Mutational analysis of a minibinder against an SMI1/KNR4 family protein

Target, an SMI1/KNR4 family protein from Flavobacteriaceae: MRKSLENLLAQQGIALLNTLSKEERRARTETIKAHYREAGYDNLPHELVTFLTIFDDKDIKRRDGYMVFIYSQNLPTRQEMLYYESDAGITELIPFGAINADEILLCIDSVGSVWGVLDLTSWIPRKTYYHLYGGDLYTAIENMIKGKVEETITRP

Starting minibinder: SMIEEAERLLKQVEDLIKQLPGVPEEIKNNFKMGQEEFNSLMERIKKTGIPAKDSPYFVHVLDYIIDGLKILLAQLEALAAQ

Co-folded model of the target and the binder:
């Protein structure tokens, strides 16, 4: 499973293997945590922090040509995320990126599942699609690259 | 297909807007926005080179557009019944 993801990312020049020193990883961890604290997130899942030390500021190309942007800066605030948690019935959504600029917001929930939020509000009443990409970050990234969604919650 | 359904609805809404006197400007503006959104989406689907049905993003944006066109059609049909 991780081998297939390594191959997909290698095709784009992205290595899963650590290219950072131990000191560089620690510094990135502290920076990531500080950015999240500024947005109101105090207790980050270990797997998210580890993931971000590798992928923060990485752009990953999808099969359809759209980009997955992974970032820890300029996040929606904790308060802003409460709307989506209530709307979808999903506990503790923590944002960490987006697909195609801001069209789909990427979040991880309290059990490690990864969701994309497609929030459409334009010329008709709001409609929100919550795409389940996987039960963990690495499975979800592979599915995003391949264009696979495991489940969708639609609101209203 | 969803694209064919959206095209049919676009035609139906357009025809009623042209036929009926006194269509509110809000309905006309919403139709123009929906038409522009559909055209933009068709260009994006073409650019990607994959079938729309194979992209949850394209499927759900089409679903939103179709729902919107159905709302506009219902509004226009209610006006026609007056």
């Amino acid at each position: 499973m991780r081998k297939s993801l390594e191959n997909l990312l290698a095709q784009q020049g992205i290595a899963l293997l650590n290219t950072l020193s131990k000191e560089e990883r620690r510094a990135r961890t502290e920076t990531i945590k500080a950015h999240y604290r500024e947005a109101g997130y105090d207790n980050l899942p270990h797997e998210l922090v580890t993931f971000l030390t590798i992928f923060d500021d990485k752009d990953i190309k999808r099969r359809d040509g759209y980009m997955v942007f992974i970032y820890s800066q300029n996040l929606p605030t904790r308060q802003e995320m409460l709307y989506y948690e209530s709307d979808a019935g999903i506990t503790e959504l923590i944002p960490f990126g987006a697909i195609n600029a801001d069209e789909i917001l990427l979040c991880i929930d309290s059990v490690g599942s990864v969701w994309g939020v497609l929030d459409l509000t334009s010329w008709i009443p709001r409609k929100t699609y919550y795409h389940l990409y996987g039960g963990d970050l690495y499975t979800a990234i592979e599915n995003m690259i391949k264009g696979k969604v495991e489940e969708t919650i639609t609101r209203p | 297909s969803m694209i064919e359904e959206a095209e049919r609805l676009l035609k139906q809404v357009e025809d009623l807007i042209k036929q009926l006197p006194g269509v509110p400007e809000e309905i006309k503006n919403n139709f123009k926005m929906g038409q522009e959104e559909f055209n933009s989406l068709m260009e994006r689907i073409k650019k990607t080179g994959i079938p729309a049905k194979d992209s949850p993003y394209f499927v759900h944006v089409l679903d939103y557009i179709i729902d919107g066109l159905k709302i506009l059609l219902a509004q226009l049909e209610a006006l026609a019944a007056q």

The binder meets the target mainly through helices 2 and 3. The site comprises a strand surface bearing Tyr66, Glu103, Leu118, Leu120, Lys127, Tyr129 and His131, the protruding Ser122–Pro125 segment, and loop residues including Asp64, Gly147 and Val149. Below, Asp64, Tyr66 and residues numbered 100 or higher belong to the target, and all others to the binder. All structures and changes in binding come from computation, not experiment. The starting design is the first lead.

1. Ile71 to Phe, in helix 3, ranks worse than the current lead. Isoleucine only grazes the target's Pro125, whereas the phenyl ring lies against both Ile124 and Pro125. Nearby, the binder's Tyr64 trades contact with Ser122 for Trp123. These contacts do not explain the decline, and Ile71 stays.

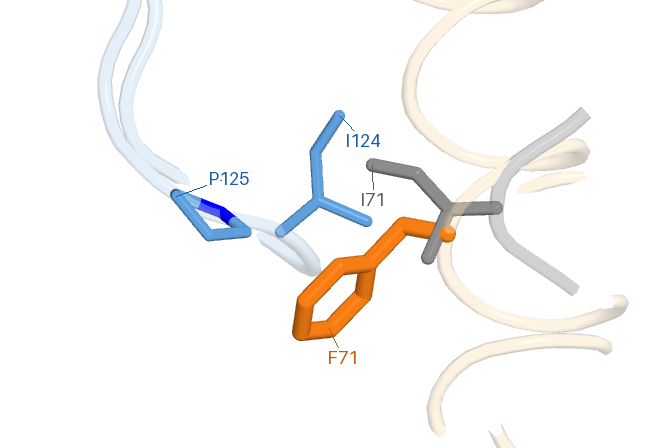
Ile71 to Phe beside target Ile124 and Pro125, with the old side chain gray, the new one orange and target residues blue. The close-ups each come from a single predicted structure, whose polar contacts are dashed; the description keeps to bonds found in a majority of the models.

2. Tyr64 to Phe, in helix 3, is predicted to destabilize the complex greatly. The ring still meets the target's Leu120, Ile124 and Lys127, but removing the hydroxyl eliminates hydrogen bonding to the backbone of Ser122 and Ile124. This suggests that the position needs a polar group as well as an aromatic surface.

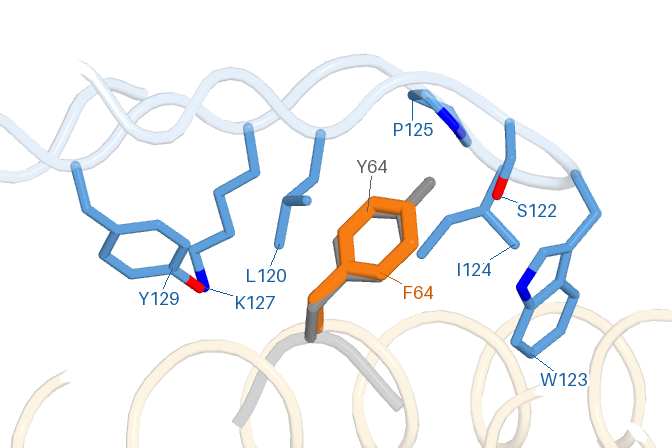
Position 64, Tyr to Phe, with target Leu120, Ser122–Pro125, Lys127 and Tyr129.

3. Met33 to Gln in helix 2, together with His60 to Ser in helix 3, ranks better and becomes the current lead. Glutamine contacts the target's Trp123, as methionine did. Serine gives up packing against His131 and Thr152 but preserves the hydrogen bonds to His131 and, through the backbone, Tyr129. The binder's Tyr64 now also rests against Tyr129. A smaller residue at 60 may let the helix settle against the strand, but neither mutation can be credited alone.

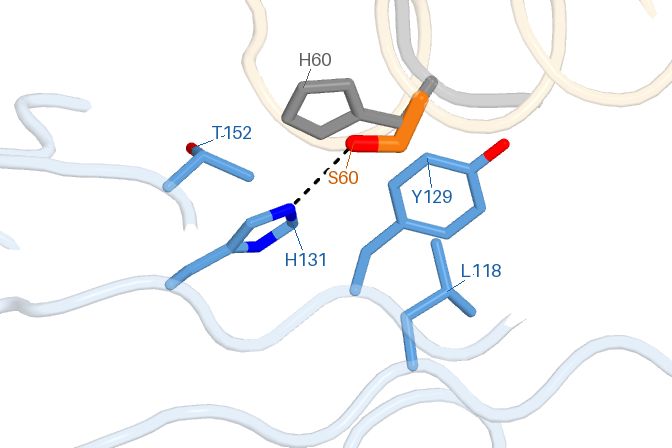
His60 to Ser, with target Leu118, Tyr129, His131 and Thr152.

4. Asp63 to Met, in helix 3, ranks far worse. The carboxylate forms a salt bridge with the target's Lys127 and a hydrogen bond with Tyr129, while uncharged methionine merely brushes Tyr129. Backbone hydrogen bonding from Ser60 and Tyr64 to Tyr129 also disappears, so the aspartate probably holds this stretch of helix in place.

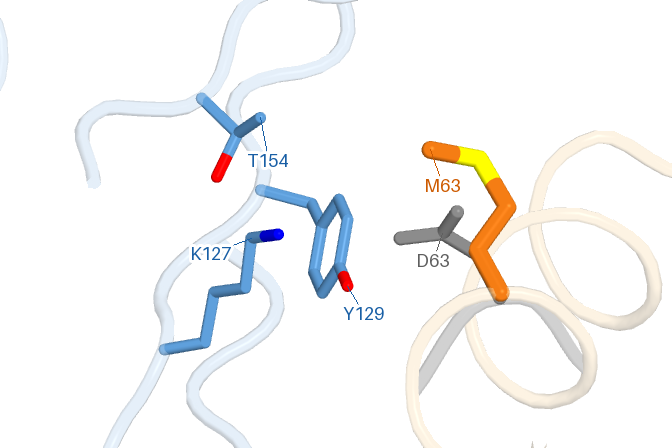
Asp63 to Met, with target Lys127, Tyr129 and Thr154.

5. Arg44 to Val, in helix 2, is predicted to destabilize the complex severely. Arginine hydrogen bonds to the target's Tyr66 and pairs with Glu103, and short, nonpolar valine can do neither. The mutant cannot be placed reliably on the target, so its contacts are unknown, but the arginine appears to be an anchor.

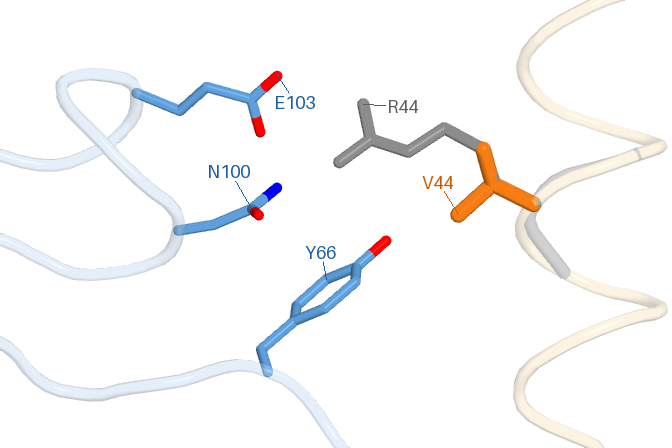
Arg44 to Val, overlaid on the current lead's pose, with target Tyr66, Asn100 and Glu103.

6. Asp54 to Ile, in the loop before helix 3, ranks much worse. Both residues make only marginal contact with the target's Gly147, so direct interactions do not account for the result. The backbone hydrogen bond between Ser60 and Tyr129 is lost, which may mean that aspartate supports the loop shape that positions helix 3.

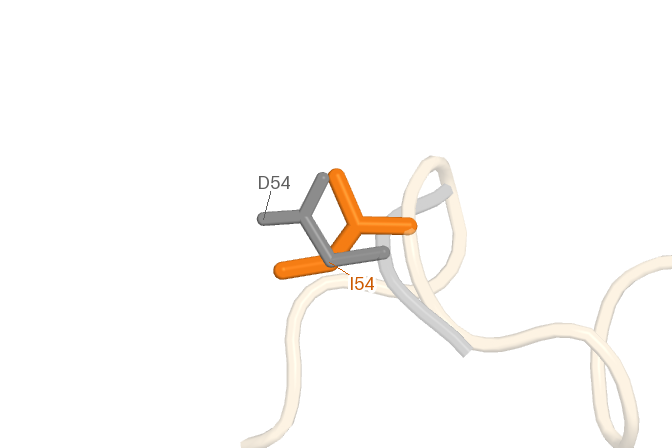
Asp54 to Ile, with no target residue near enough to show.

7. Tyr64 to Trp, in helix 3, is predicted to stabilize the complex and is carried forward. The indole retains contact with the target's Leu120, Trp123 and Tyr129, adds Ser122 and Pro125, and leaves Lys127. A hydrogen bond to the Pro125 backbone replaces the one to Ser122. Like tyrosine and unlike phenylalanine, tryptophan can donate a hydrogen bond, and its broader ring probably fills the site more fully.

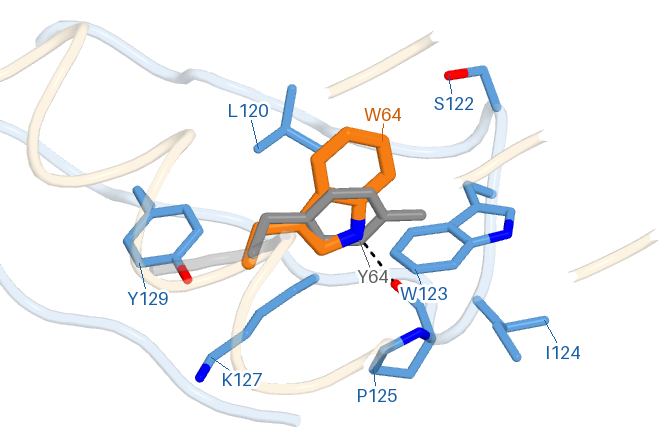
Position 64, Tyr to Trp, among target Leu120, Ser122–Pro125, Lys127 and Tyr129.

8. With Tyr57 to Leu, in helix 3, the design ranks better, and this mutant becomes the current lead. Tyrosine hydrogen bonds to the target's Glu103 and touches Leu118. Leucine forfeits that bond but nestles among Tyr66, Glu103 and Leu118. Elsewhere, Phe58 gains contact with Tyr66, and Trp64 gains contact with Lys127 and a hydrogen bond to the Leu120 backbone. Improved nonpolar fit seems to outweigh the lost bond.

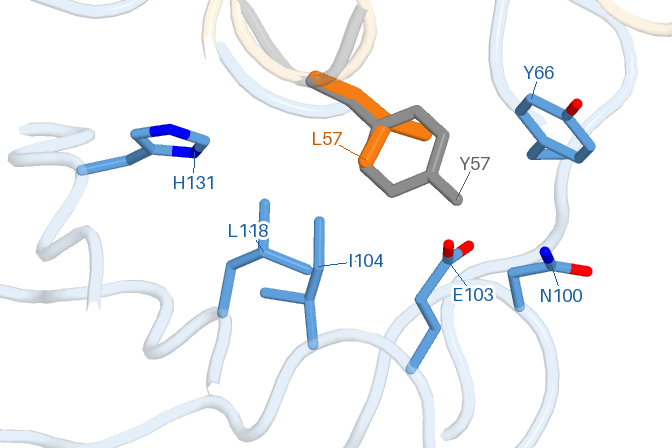
Tyr57 to Leu, with target Tyr66, Asn100, Glu103, Ile104, Leu118 and His131.

9. Leu72 to Phe, in helix 3, is predicted to destabilize the complex. The ring keeps leucine's contact with the target's Ile124 and adds Trp123. In helix 2, Glu37 gains hydrogen bonds to Ser122 and Trp123, but Asn30 and Gln33 lose theirs to the same segment, and Asn30 leaves Ile124. The added bulk may shift that segment into a less favorable position.

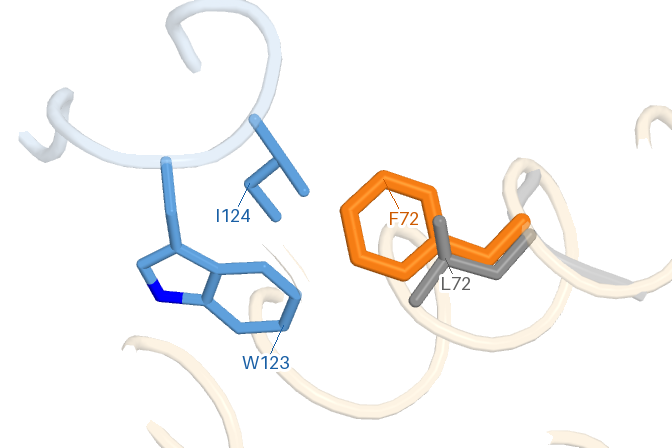
Leu72 to Phe, with target Trp123 and Ile124.

10. Ile71 to Trp, in helix 3, ranks about level with the current lead, which is retained. Either side chain rests against the target's Ile124, and the indole finds no further partner. Trp64 loses its hydrogen bond to Leu120, while Glu37 gains one to Ser122. Since this larger ring is tolerated, size alone is unlikely to explain the phenylalanine result, although that came from an earlier lead.

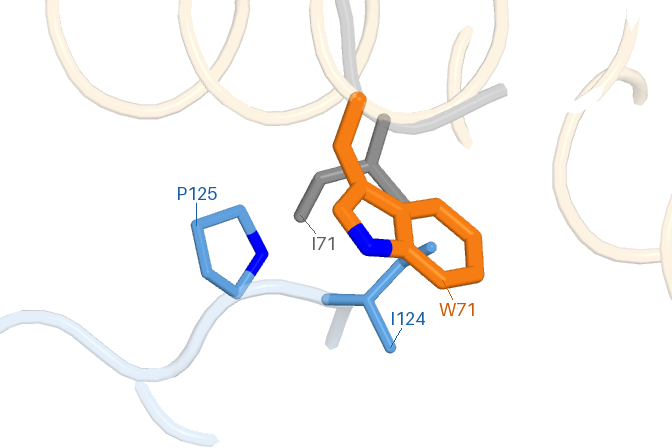
Ile71 to Trp, with target Ile124 and Pro125.

11. Ile71 to Leu, at the same site, leaves predicted stability essentially unchanged and is not adopted. The isomer preserves nonpolar contact with the target's Ile124. Trp64 again loses its hydrogen bond to Leu120, which suggests that this bond contributes little.

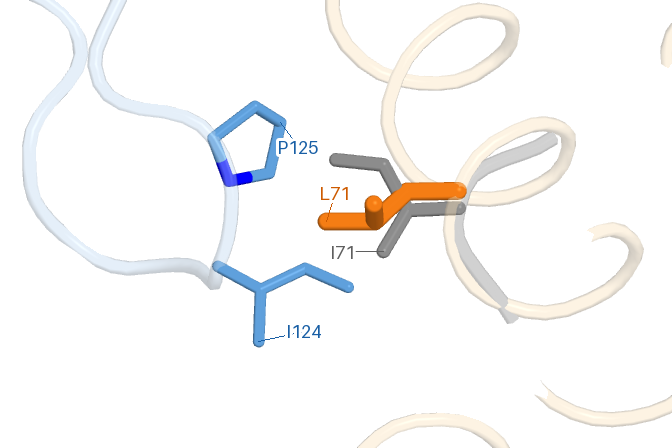
Ile71 to Leu, with target Ile124 and Pro125.

12. Phe58 to Ile, in helix 3, makes no appreciable difference to the ranking. The phenyl ring lies against the target's Tyr66, whereas the shorter isoleucine makes no persistent contact with the target. The aromatic pairing appears dispensable, though Phe58 remains in the current lead.

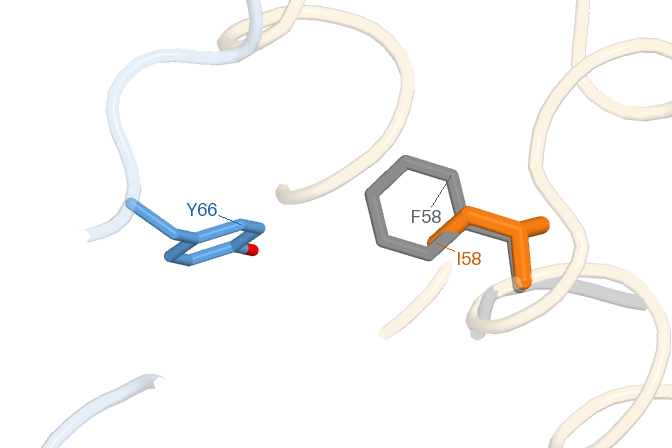
Phe58 to Ile, with target Tyr66.

13. Ile50 to Leu, in the loop after helix 2, is predicted to be neutral, and Ile50 stays. Both residues lean against the target's Asp64. Neither can hydrogen bond to its carboxylate through the side chain, and the difference in branching seems unimportant.

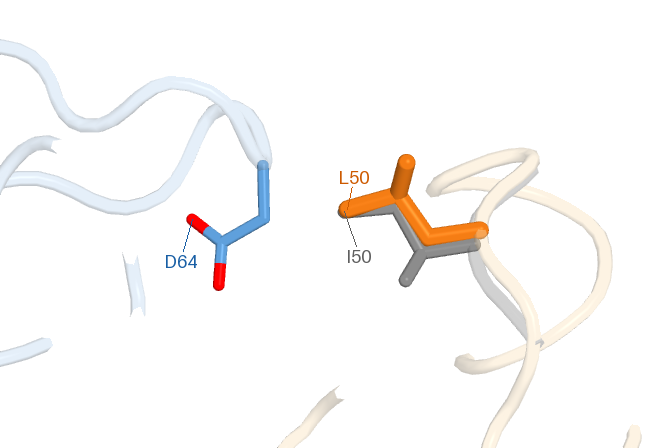
Ile50 to Leu, with target Asp64.

14. Leu57 to Met, in helix 3, ranks about the same, so leucine is kept. Methionine maintains contact with the target's Tyr66 but exchanges Glu103 and Leu118 for Ile104. This patch apparently accepts a medium-sized nonpolar side chain in more than one arrangement.

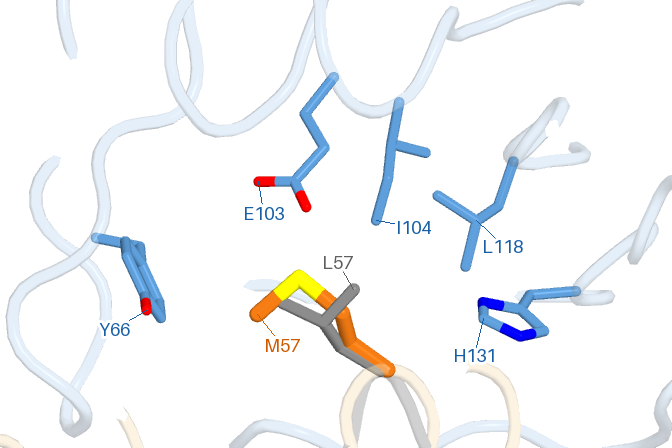
Leu57 to Met, with target Tyr66, Glu103, Ile104, Leu118 and His131.

15. Gly22 to Asn, in the loop before helix 2, has no clear effect on predicted stability and is not carried forward. Neither residue engages the target consistently. Asparagine can adopt many of the turn conformations open to glycine, which may explain the tolerance.

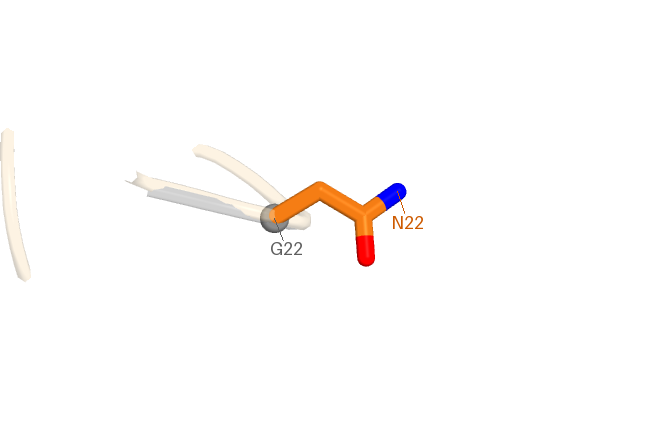
Gly22 to Asn, with no target residue within range.

16. Glu37 to Gln, in helix 2, ranks on a par with the current lead and does not replace it. Glutamate only skims the target's Ser122, and glutamine skims Ser122 and Trp123, so the charge probably matters little. Hydrogen bonds from Gln33 to Ser122 and from Trp64 to Leu120 are lost without evident cost, as is the contact between Ile65 and Trp123.

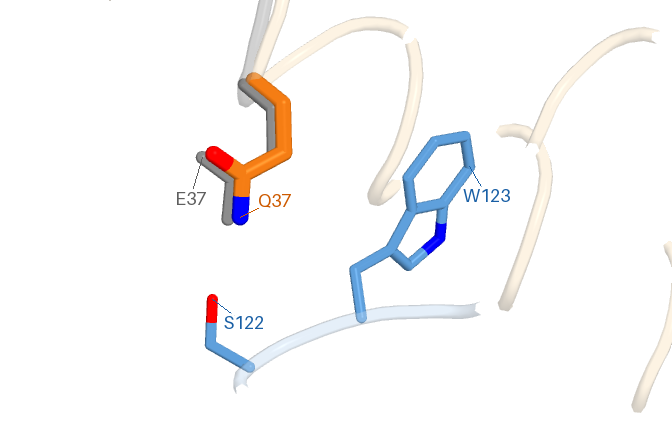
Glu37 to Gln, with target Ser122 and Trp123.

The best design is mutant 8, which combines Met33 to Gln, Tyr57 to Leu, His60 to Ser and Tyr64 to Trp. It ranks far better than the starting design, and its interface is predicted with confidence.

Final sequence: SMIEEAERLLKQVEDLIKQLPGVPEEIKNNFKQGQEEFNSLMERIKKTGIPAKDSPLFVSVLDWIIDGLKILLAQLEALAAQ

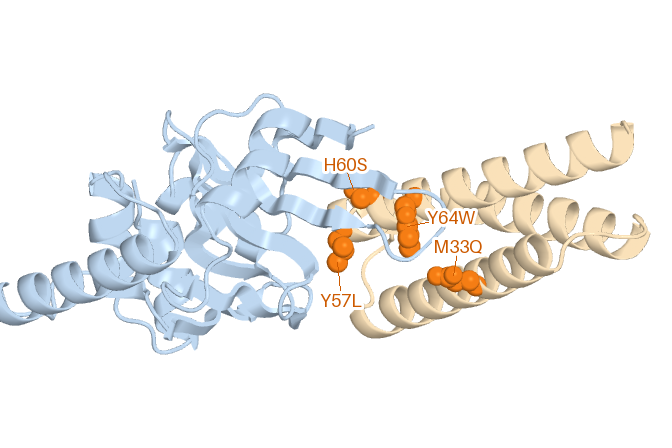
The final complex, with the target pale blue, the binder pale orange and the side chains that differ from the start as orange spheres.

Against this target, the predictions favor complementary charges on either side of a nonpolar center: Arg44 facing the target's Glu103 and Tyr66, and Asp63 facing Lys127 and Tyr129. Asp67 also pairs with Lys127, but is untested. Position 64 does best with a large aromatic hydrogen bond donor, tryptophan, that reaches the backbone around Ser122–Pro125. Position 57 suits leucine or methionine beside Tyr66. Serine at 60 and glutamine at 33 are favored as a pair, and aliphatic residues at 65, 69, 71 and 72 cover Trp123 and Ile124.

The predictions argue against nonpolar replacements for Arg44, Asp63 or Asp54, even though Asp54 scarcely reaches the target. They also disfavor phenylalanine at 64, at 72 and, in the starting design, at 71. Positions 22, 37, 50 and 58 tolerate the mutations tried but gain nothing from them.